The target is maltose O-acetyltransferase from Desulfovibrionaceae.

Target sequence: MIGPNVVMDTSRHNDARADIPMREQGMTYAPITIEDDVWIGANVVITSGVNIGHGSIIGAGAVVVRDIPPFSVAVGVPCRVVRKRLDGE

Starting antibody Fv, numbered sequentially along each chain: VH: QVQLQQSGAELVKPGASVKLSCTPSGFLLTAINLQWVKQRPEQGLEWIGRIRADIGETKYDPKFQGKATITADTSSNTAYLQLSSLTSEDTAVYYCASALNPNNPSSPFRYWGQGTTVTVSS VL: DIEMTQSPSSLGVSVGEKVTMSCKSSQNLYDDDTLGNALAWYQQKPGQSPKLLIYWAEYRYSGVPDRFTGTGSGTDFTLTISSVKAEDLAVYYCQQLTEQSSTFGAGTKLELK

Predicted complex (target, then binder):
């Protein structure tokens, strides 16, 4: 289940060299993987390469910049895991 | 479907060098953080290092500094592992691998090549 | 550098038996932002490439039977097979994954009696 206005951006500027402007370091493209039984709230942004583990819930308005473990409730900017899902949730 | 195709077996003499290849299919090399792993006969897995082909950045386990050189050719979509000054200790199977999240070096290795056997014999 | 210590180095077991193997890290692998540990377990059957079993220390990867369970946090981790099957004959490796390096344990070889 994916809510409205979710943005999945598979691109990102490379930034490893601080002595070179980012526009001169090129881009990285990596697929976003959303495993089974994931619920994504409205207005979520997911960045390149991110894997969202199965059974996880992403709160509305979150900006997901890191991999999320399975069975996690994650919210915020930047998105953080605030609790694990338990049986019956 | 992502697959990592590795070059064929090598029989080489001590003191020589060898260059092994790993070519992803279904995925651009520039979109992954490609890993190399050594496994000596009946021994465990040893991480050699990795390359981010889009920027050319490499990281190595200290024990492989000076022994291994990891490179990439983005035009042929192929990564390479070069082993120099070969000895009997370099006789092993060499795997390439790629992570679940190729942008995350802390991501586990989901995709593995079939392995390339290097035999160093006098 | 992070050292990974696996024990035992080998185990002889019968089909149906419960098996437990240990993996210890020289450094804390817990991440407060994900509430997870950067540790994976792999199975390698004879003549095959390693196969991902467990990620985030405790979660089975897709297609892994539920008899495989990862537990632990911080520095001490355990892989348990609740009832061993003949096809579980393999070497099991733990792996830490950090930005600077990756380190495998030496492996635990599972042998059927």

All structures, and whether each change raises or lowers binding, are computed predictions that no measurement has confirmed.

## Mutant 1

With light-chain L35A and Y61H, predicted affinity decreases. In CDR-L1, alanine still rests against target V81, as leucine does. Position 61 loses only a glancing contact with target E35. The heavy chain also loses contacts with target N14, T28 and S48, which neither change readily explains. The starting design remains the baseline.

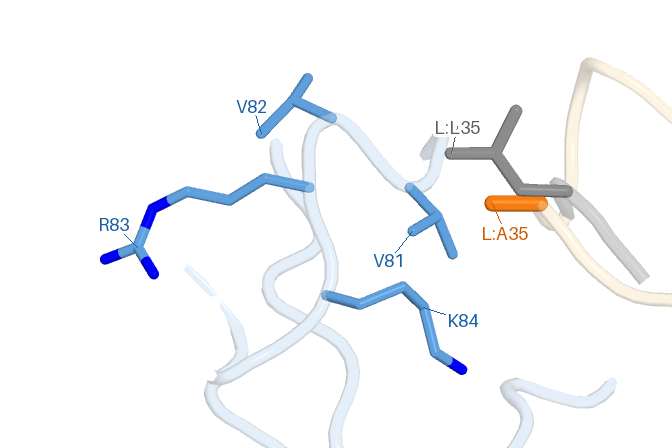
Light-chain L35A near target V81 to K84, with the old side chain gray, the new one orange and target residues blue. These views use one predicted model apiece and draw its polar contacts as dashes; the text goes by what most predictions agree on, which may be fewer bonds.

## Mutant 2

Heavy-chain N103I is paired with light-chain Y55W, and computed binding goes down. The isoleucine side chain in CDR-H3 cannot replace asparagine's hydrogen bonds to target S48. At framework position 55, tryptophan lies against target E35 but lacks tyrosine's hydrogen bond to it and its packing with target H54 and P70. Either loss could be responsible.

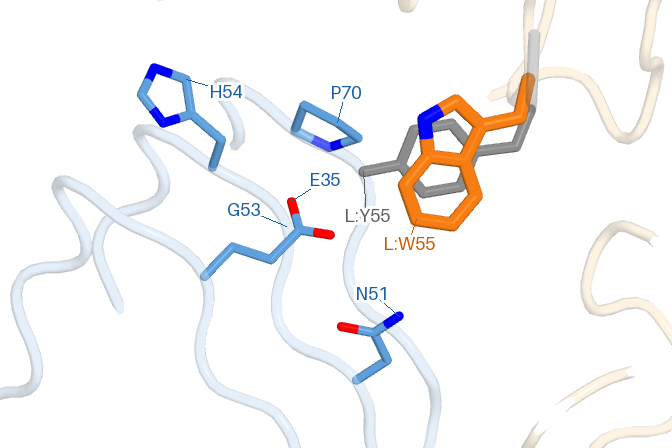
Light-chain Y55W with target E35, H54 and P70.

## Mutant 3

Heavy-chain S107Y and light-chain E58S together decrease predicted affinity. In CDR-H3, serine only grazes target D67, whereas tyrosine packs there and hydrogen-bonds to target N51. In CDR-L2, however, the salt bridge to target K84 disappears, and light-chain W56 leaves target D67. These losses may outweigh the gains.

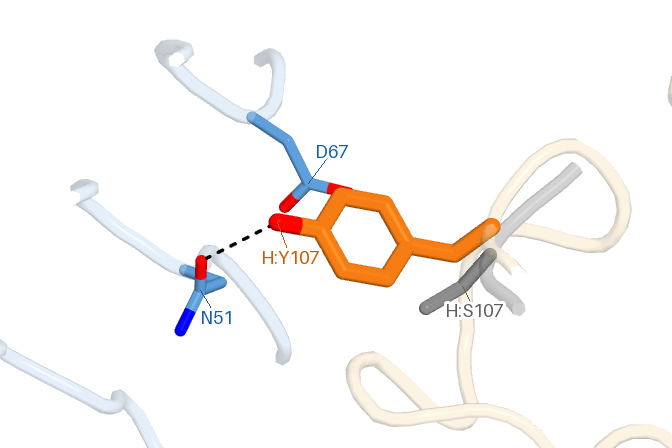
Heavy-chain S107Y with target N51 and D67.

## Mutant 4

Combining heavy-chain N104H with light-chain D33A and L35I sends computed binding sharply down. In the baseline, N104 hydrogen-bonds to target D67, D33 forms salt bridges with target R66 and R80, and L35 contacts target V81. Alanine cannot keep those bridges, but the mutant cannot be placed reliably on the target, so the cause is uncertain.

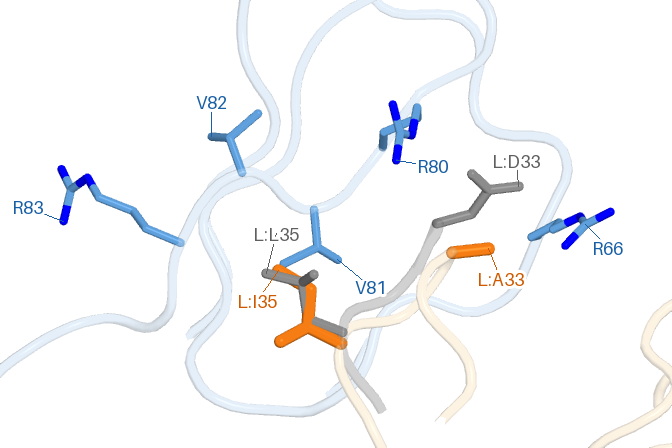
Light-chain L35I and D33A with target R66, R80 and V81.

## Mutant 5

For heavy-chain D54S plus light-chain L35F, predicted affinity decreases. The first shortens a CDR-H2 residue that hydrogen-bonds to target T28, and the second enlarges the residue facing target V81. No dependable binding geometry emerges, leaving the new contacts unknown.

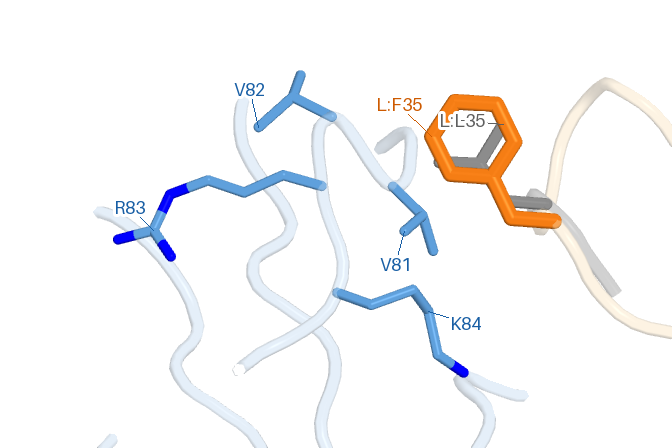
Light-chain L35F with target V81 to K84.

## Mutant 6

Heavy-chain N104Q and light-chain L35R leave computed binding about level. Glutamine trades the hydrogen bond with target D67 for one with the backbone of target V65. Arginine, a long aliphatic chain with a charged tip, packs against target V81 and V82 and hydrogen-bonds to their backbone. Heavy-chain I55 meanwhile loses target N14. Gains and losses may cancel, and the baseline is retained.

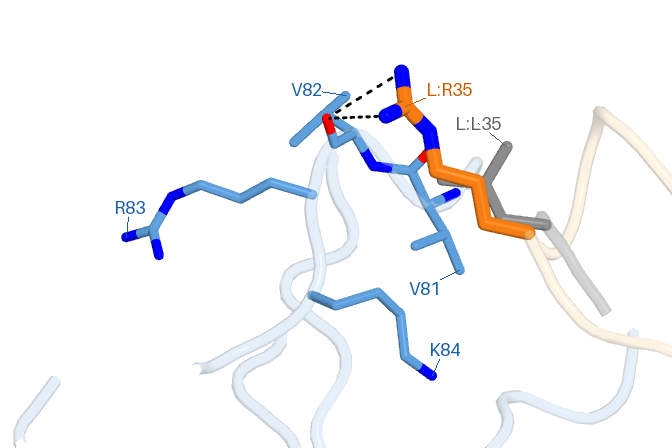
Light-chain L35R with target V81 to K84.

## Mutant 7

On its own, light-chain T34N decreases predicted affinity. This CDR-L1 position contacts target P69 both before and after. The cost seems indirect: neighbouring light-chain D33 loses its backbone hydrogen bond to target V81, light-chain W56 leaves target D67, and heavy-chain F27 leaves target P31.

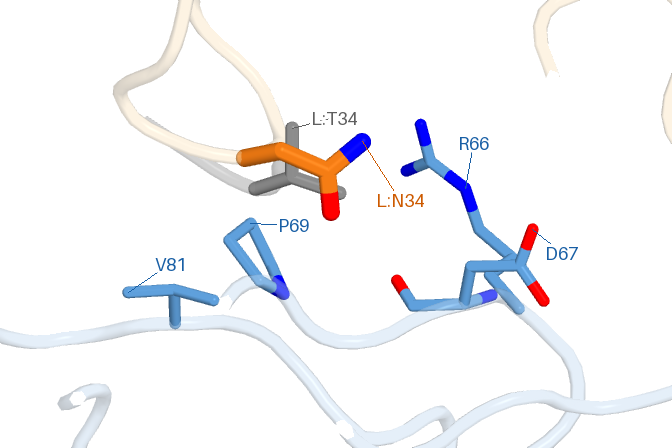
Light-chain T34N with target D67, P69 and V81.

## Mutant 8

Heavy-chain T30M joins light-chain L35A and Y55L, and computed binding goes down. Position 30 in CDR-H1 stays marginal, and alanine keeps the contact with target V81. Leucine at 55 retains none of tyrosine's interactions with target E35, H54 and P70, a plausible cause that this mutant does not isolate.

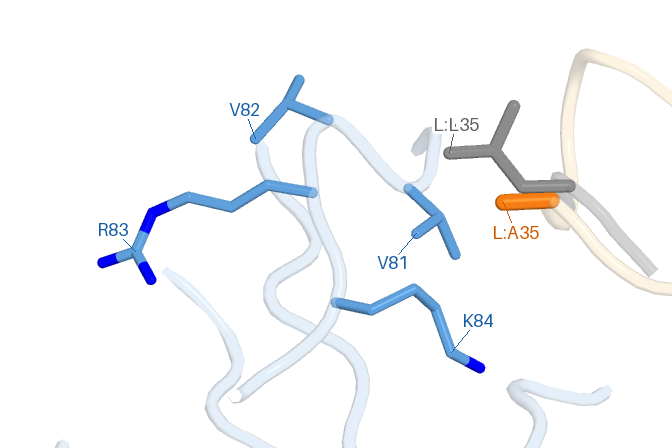
Light-chain L35A with target V81 to K84.

## Mutant 9

With heavy-chain N104S and light-chain T34N and Y55E, predicted affinity increases. Serine sits against target D67 and hydrogen-bonds to its backbone, while N34 keeps the contact with target P69. E55 still touches target P70, but replaces a hydrogen bond to target E35 with a normally unfavourable approach of like charges.

The antibody also shifts on the target. Heavy-chain F27 moves from target P31 to A30, and heavy-chain L28 gains packing with target T28 and a backbone pairing with target Y29. Heavy-chain D54 and I55 release target T28 and N14. Since T34N alone fares worse, the benefit may lie in this rearrangement. All three changes enter the baseline.

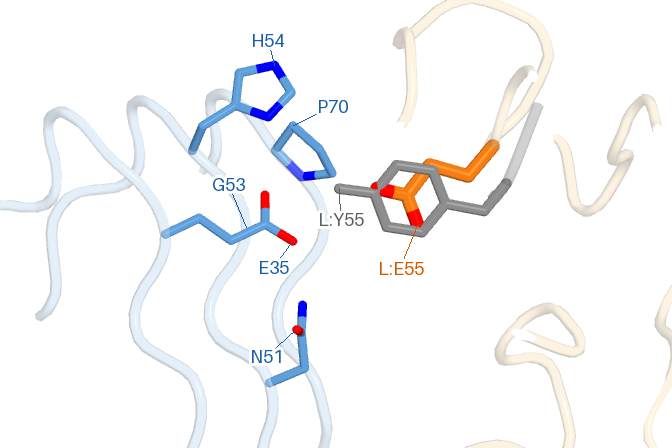
Light-chain Y55E with target E35, H54 and P70.

## Mutant 10

When heavy-chain P102E and light-chain E58I are added, computed binding goes up. In CDR-H3, proline only brushes target R12, whereas glutamate forms a salt bridge with it, as heavy-chain D54 now does too. Light-chain position 58 has already lost target K84 in this baseline and makes no lasting contact as either residue. Charge pairing around target R12 is thus the likelier explanation. Both changes are carried forward.

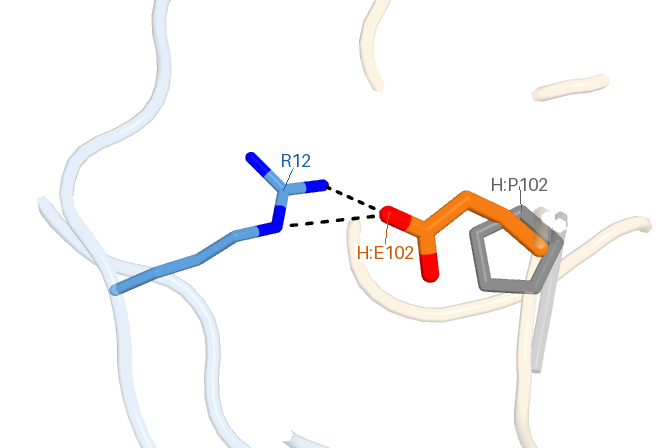
Heavy-chain P102E with target R12.

## Mutant 11

Heavy-chain D54N, N101Q and R110T produce a large decrease in predicted affinity. Neutral asparagine gives up the salt bridge to target R12. Threonine, in CDR-H3, loses arginine's salt bridge to target D67 and its packing with target N51. Glutamine preserves the hydrogen bonds to the backbone of target S48 and V65, so the lost charges are the stronger suspects.

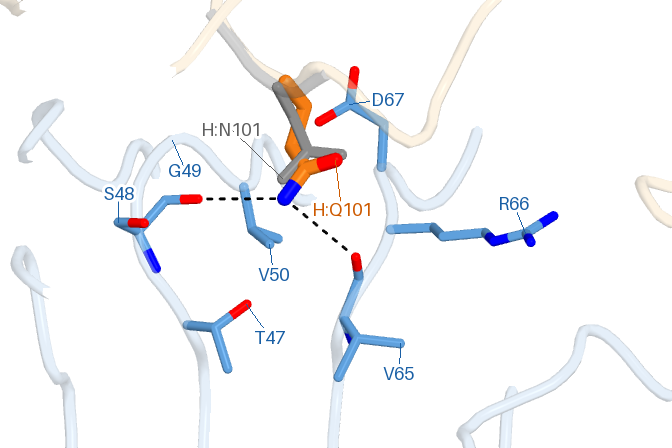
Heavy-chain N101Q with target S48, G49, V50 and V65.

## Mutant 12

With heavy-chain L100F, S107W and R110V, all in CDR-H3, computed binding goes down steeply. Phenylalanine keeps target P31 but exchanges target G49 for N51. Tryptophan lies across target D67 to P69 without serine's hydrogen bond to D67, and valine loses the salt bridge to that residue. Added nonpolar surface apparently cannot compensate.

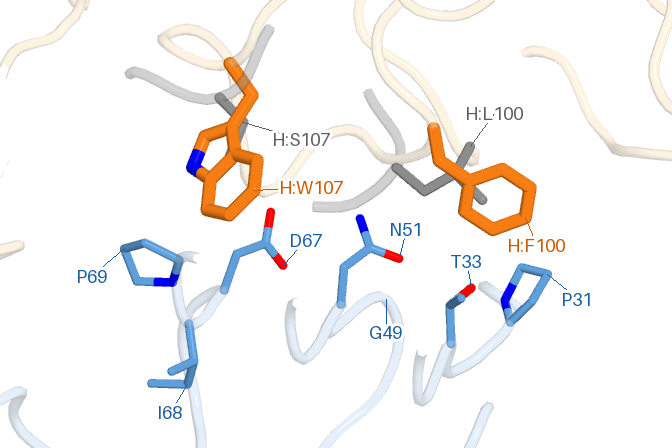
Heavy-chain L100F and S107W with target P31, N51 and D67 to P69.

## Mutant 13

Heavy-chain E102D and S104H with light-chain I58Y greatly decrease predicted affinity. The shorter aspartate still pairs with target R12, but heavy-chain D54 no longer does. Histidine leans on target R66 instead of hydrogen-bonding to the target D67 backbone, and tyrosine merely skims target G88 and E89. The CDR-H3 changes seem the likelier cause.

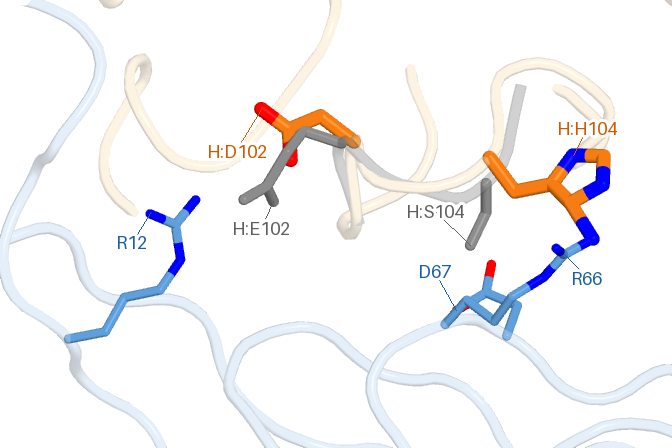
Heavy-chain S104H and E102D with target R12, R66 and D67.

## Mutant 14

Light-chain I58V leaves predicted affinity essentially unchanged. Neither side chain holds a stable contact with the target, which may be why removing a methyl group matters little. The baseline keeps isoleucine.

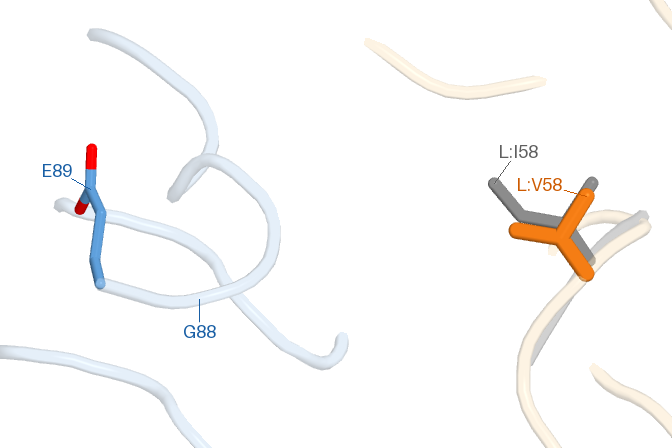
Light-chain I58V with target G88 and E89.

## Mutant 15

After heavy-chain I55V, computed binding holds steady. Both branched side chains touch target A16 from CDR-H2, so the smaller appears sufficient. The change is not adopted.

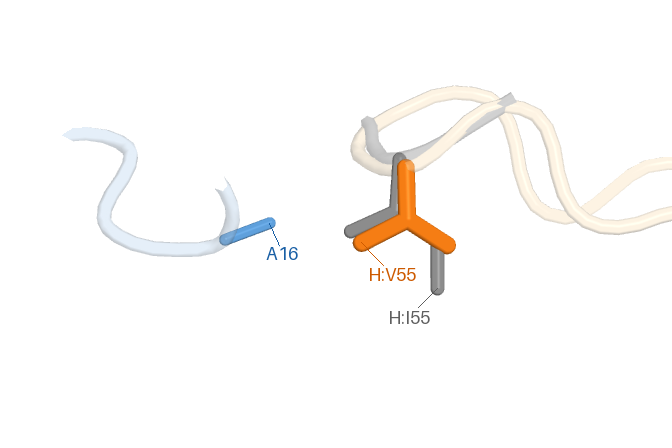
Heavy-chain I55V with target A16.

## Mutant 16

Heavy-chain L28T, A31G and N103Y make little difference to predicted affinity. In CDR-H1, threonine keeps leucine's contacts with target T28 and Y29 and adds a hydrogen bond to the Y29 backbone, while glycine loses one to target T28. Tyrosine stays against target R66 and hydrogen-bonds to it through its own backbone, but gives up the bond to target V65. These exchanges may balance, and the baseline stands.

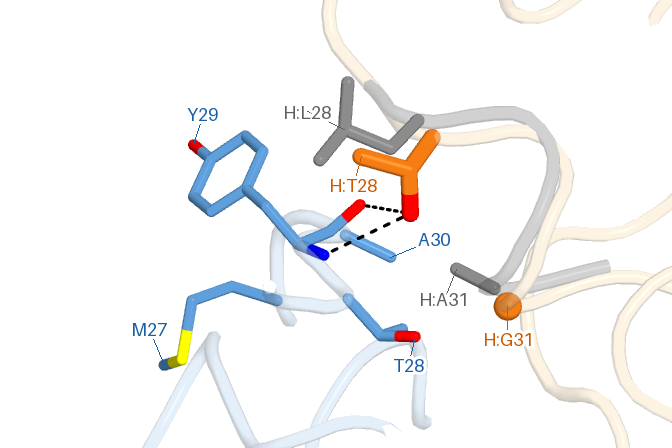
Heavy-chain L28T and A31G with target M27 to A30.

## Mutant 17

Heavy-chain L28M increases predicted affinity. Like leucine, methionine lies against target T28 and Y29 and pairs with the Y29 backbone, so its own contacts do not explain the gain. Its flexible, unbranched side chain may let the loop settle differently: heavy-chain T30 gains contacts with target R12 and T28, while heavy-chain A31 and I55 release target T28 and A16. Light-chain E99 also gains a salt bridge to target R66. The change is kept.

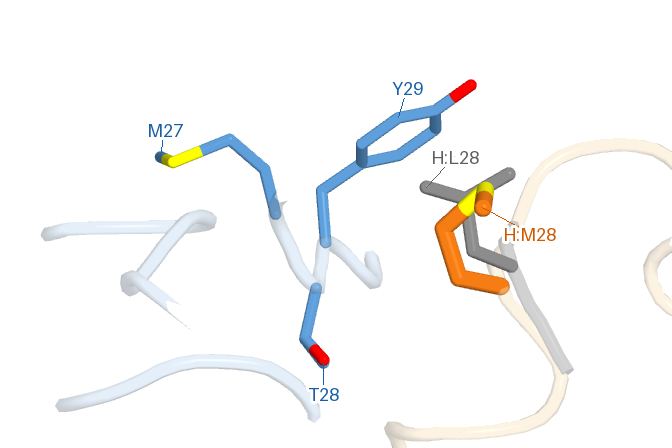
Heavy-chain L28M with target M27, T28 and Y29.

## Final design

The best design carries heavy-chain L28M, P102E and N104S and light-chain T34N, Y55E and E58I. Its predicted affinity is far higher than that of the starting design, and its interface is modelled with moderate confidence.

Final sequence: VH: QVQLQQSGAELVKPGASVKLSCTPSGFMLTAINLQWVKQRPEQGLEWIGRIRADIGETKYDPKFQGKATITADTSSNTAYLQLSSLTSEDTAVYYCASALNENSPSSPFRYWGQGTTVTVSS VL: DIEMTQSPSSLGVSVGEKVTMSCKSSQNLYDDDNLGNALAWYQQKPGQSPKLLIEWAIYRYSGVPDRFTGTGSGTDFTLTISSVKAEDLAVYYCQQLTEQSSTFGAGTKLELK

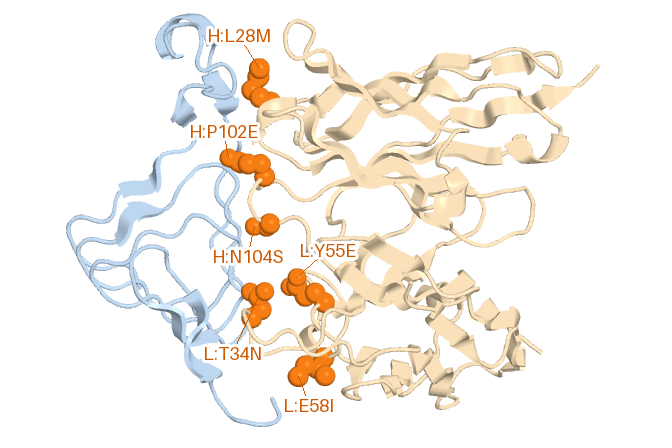
The final complex, with the target pale blue, the binder pale orange and side chains that differ from the start as orange spheres.

## What the target wants

The predictions favour complementary charges: acidic heavy-chain D54 and E102 at target R12, basic heavy-chain R110 at target D67, and acidic light-chain E99 at target R66. They also favour compact polar residues in CDR-H3, where heavy-chain N101, N103, S104 and S107 hydrogen-bond to target S48 and V65 to D67, often through the target backbone.

Nonpolar contacts complete the modelled interface. Heavy-chain F27, M28 and L100 cover target T28 to P31, with methionine preferred to leucine at heavy-chain 28, the only gain traced to a single change. Light-chain L35 follows the target V81 to K84 strand, and aromatic light-chain W56 and Y59 cover target P69 to F71. Heavy-chain 55 and light-chain 58 tolerate valine.

Judging from combined changes, the predictions favour avoiding neutral replacements for the partners of target R12 and D67, bulky rings at heavy-chain 104 and 107, and residues at light-chain 55 that lose touch with target P70.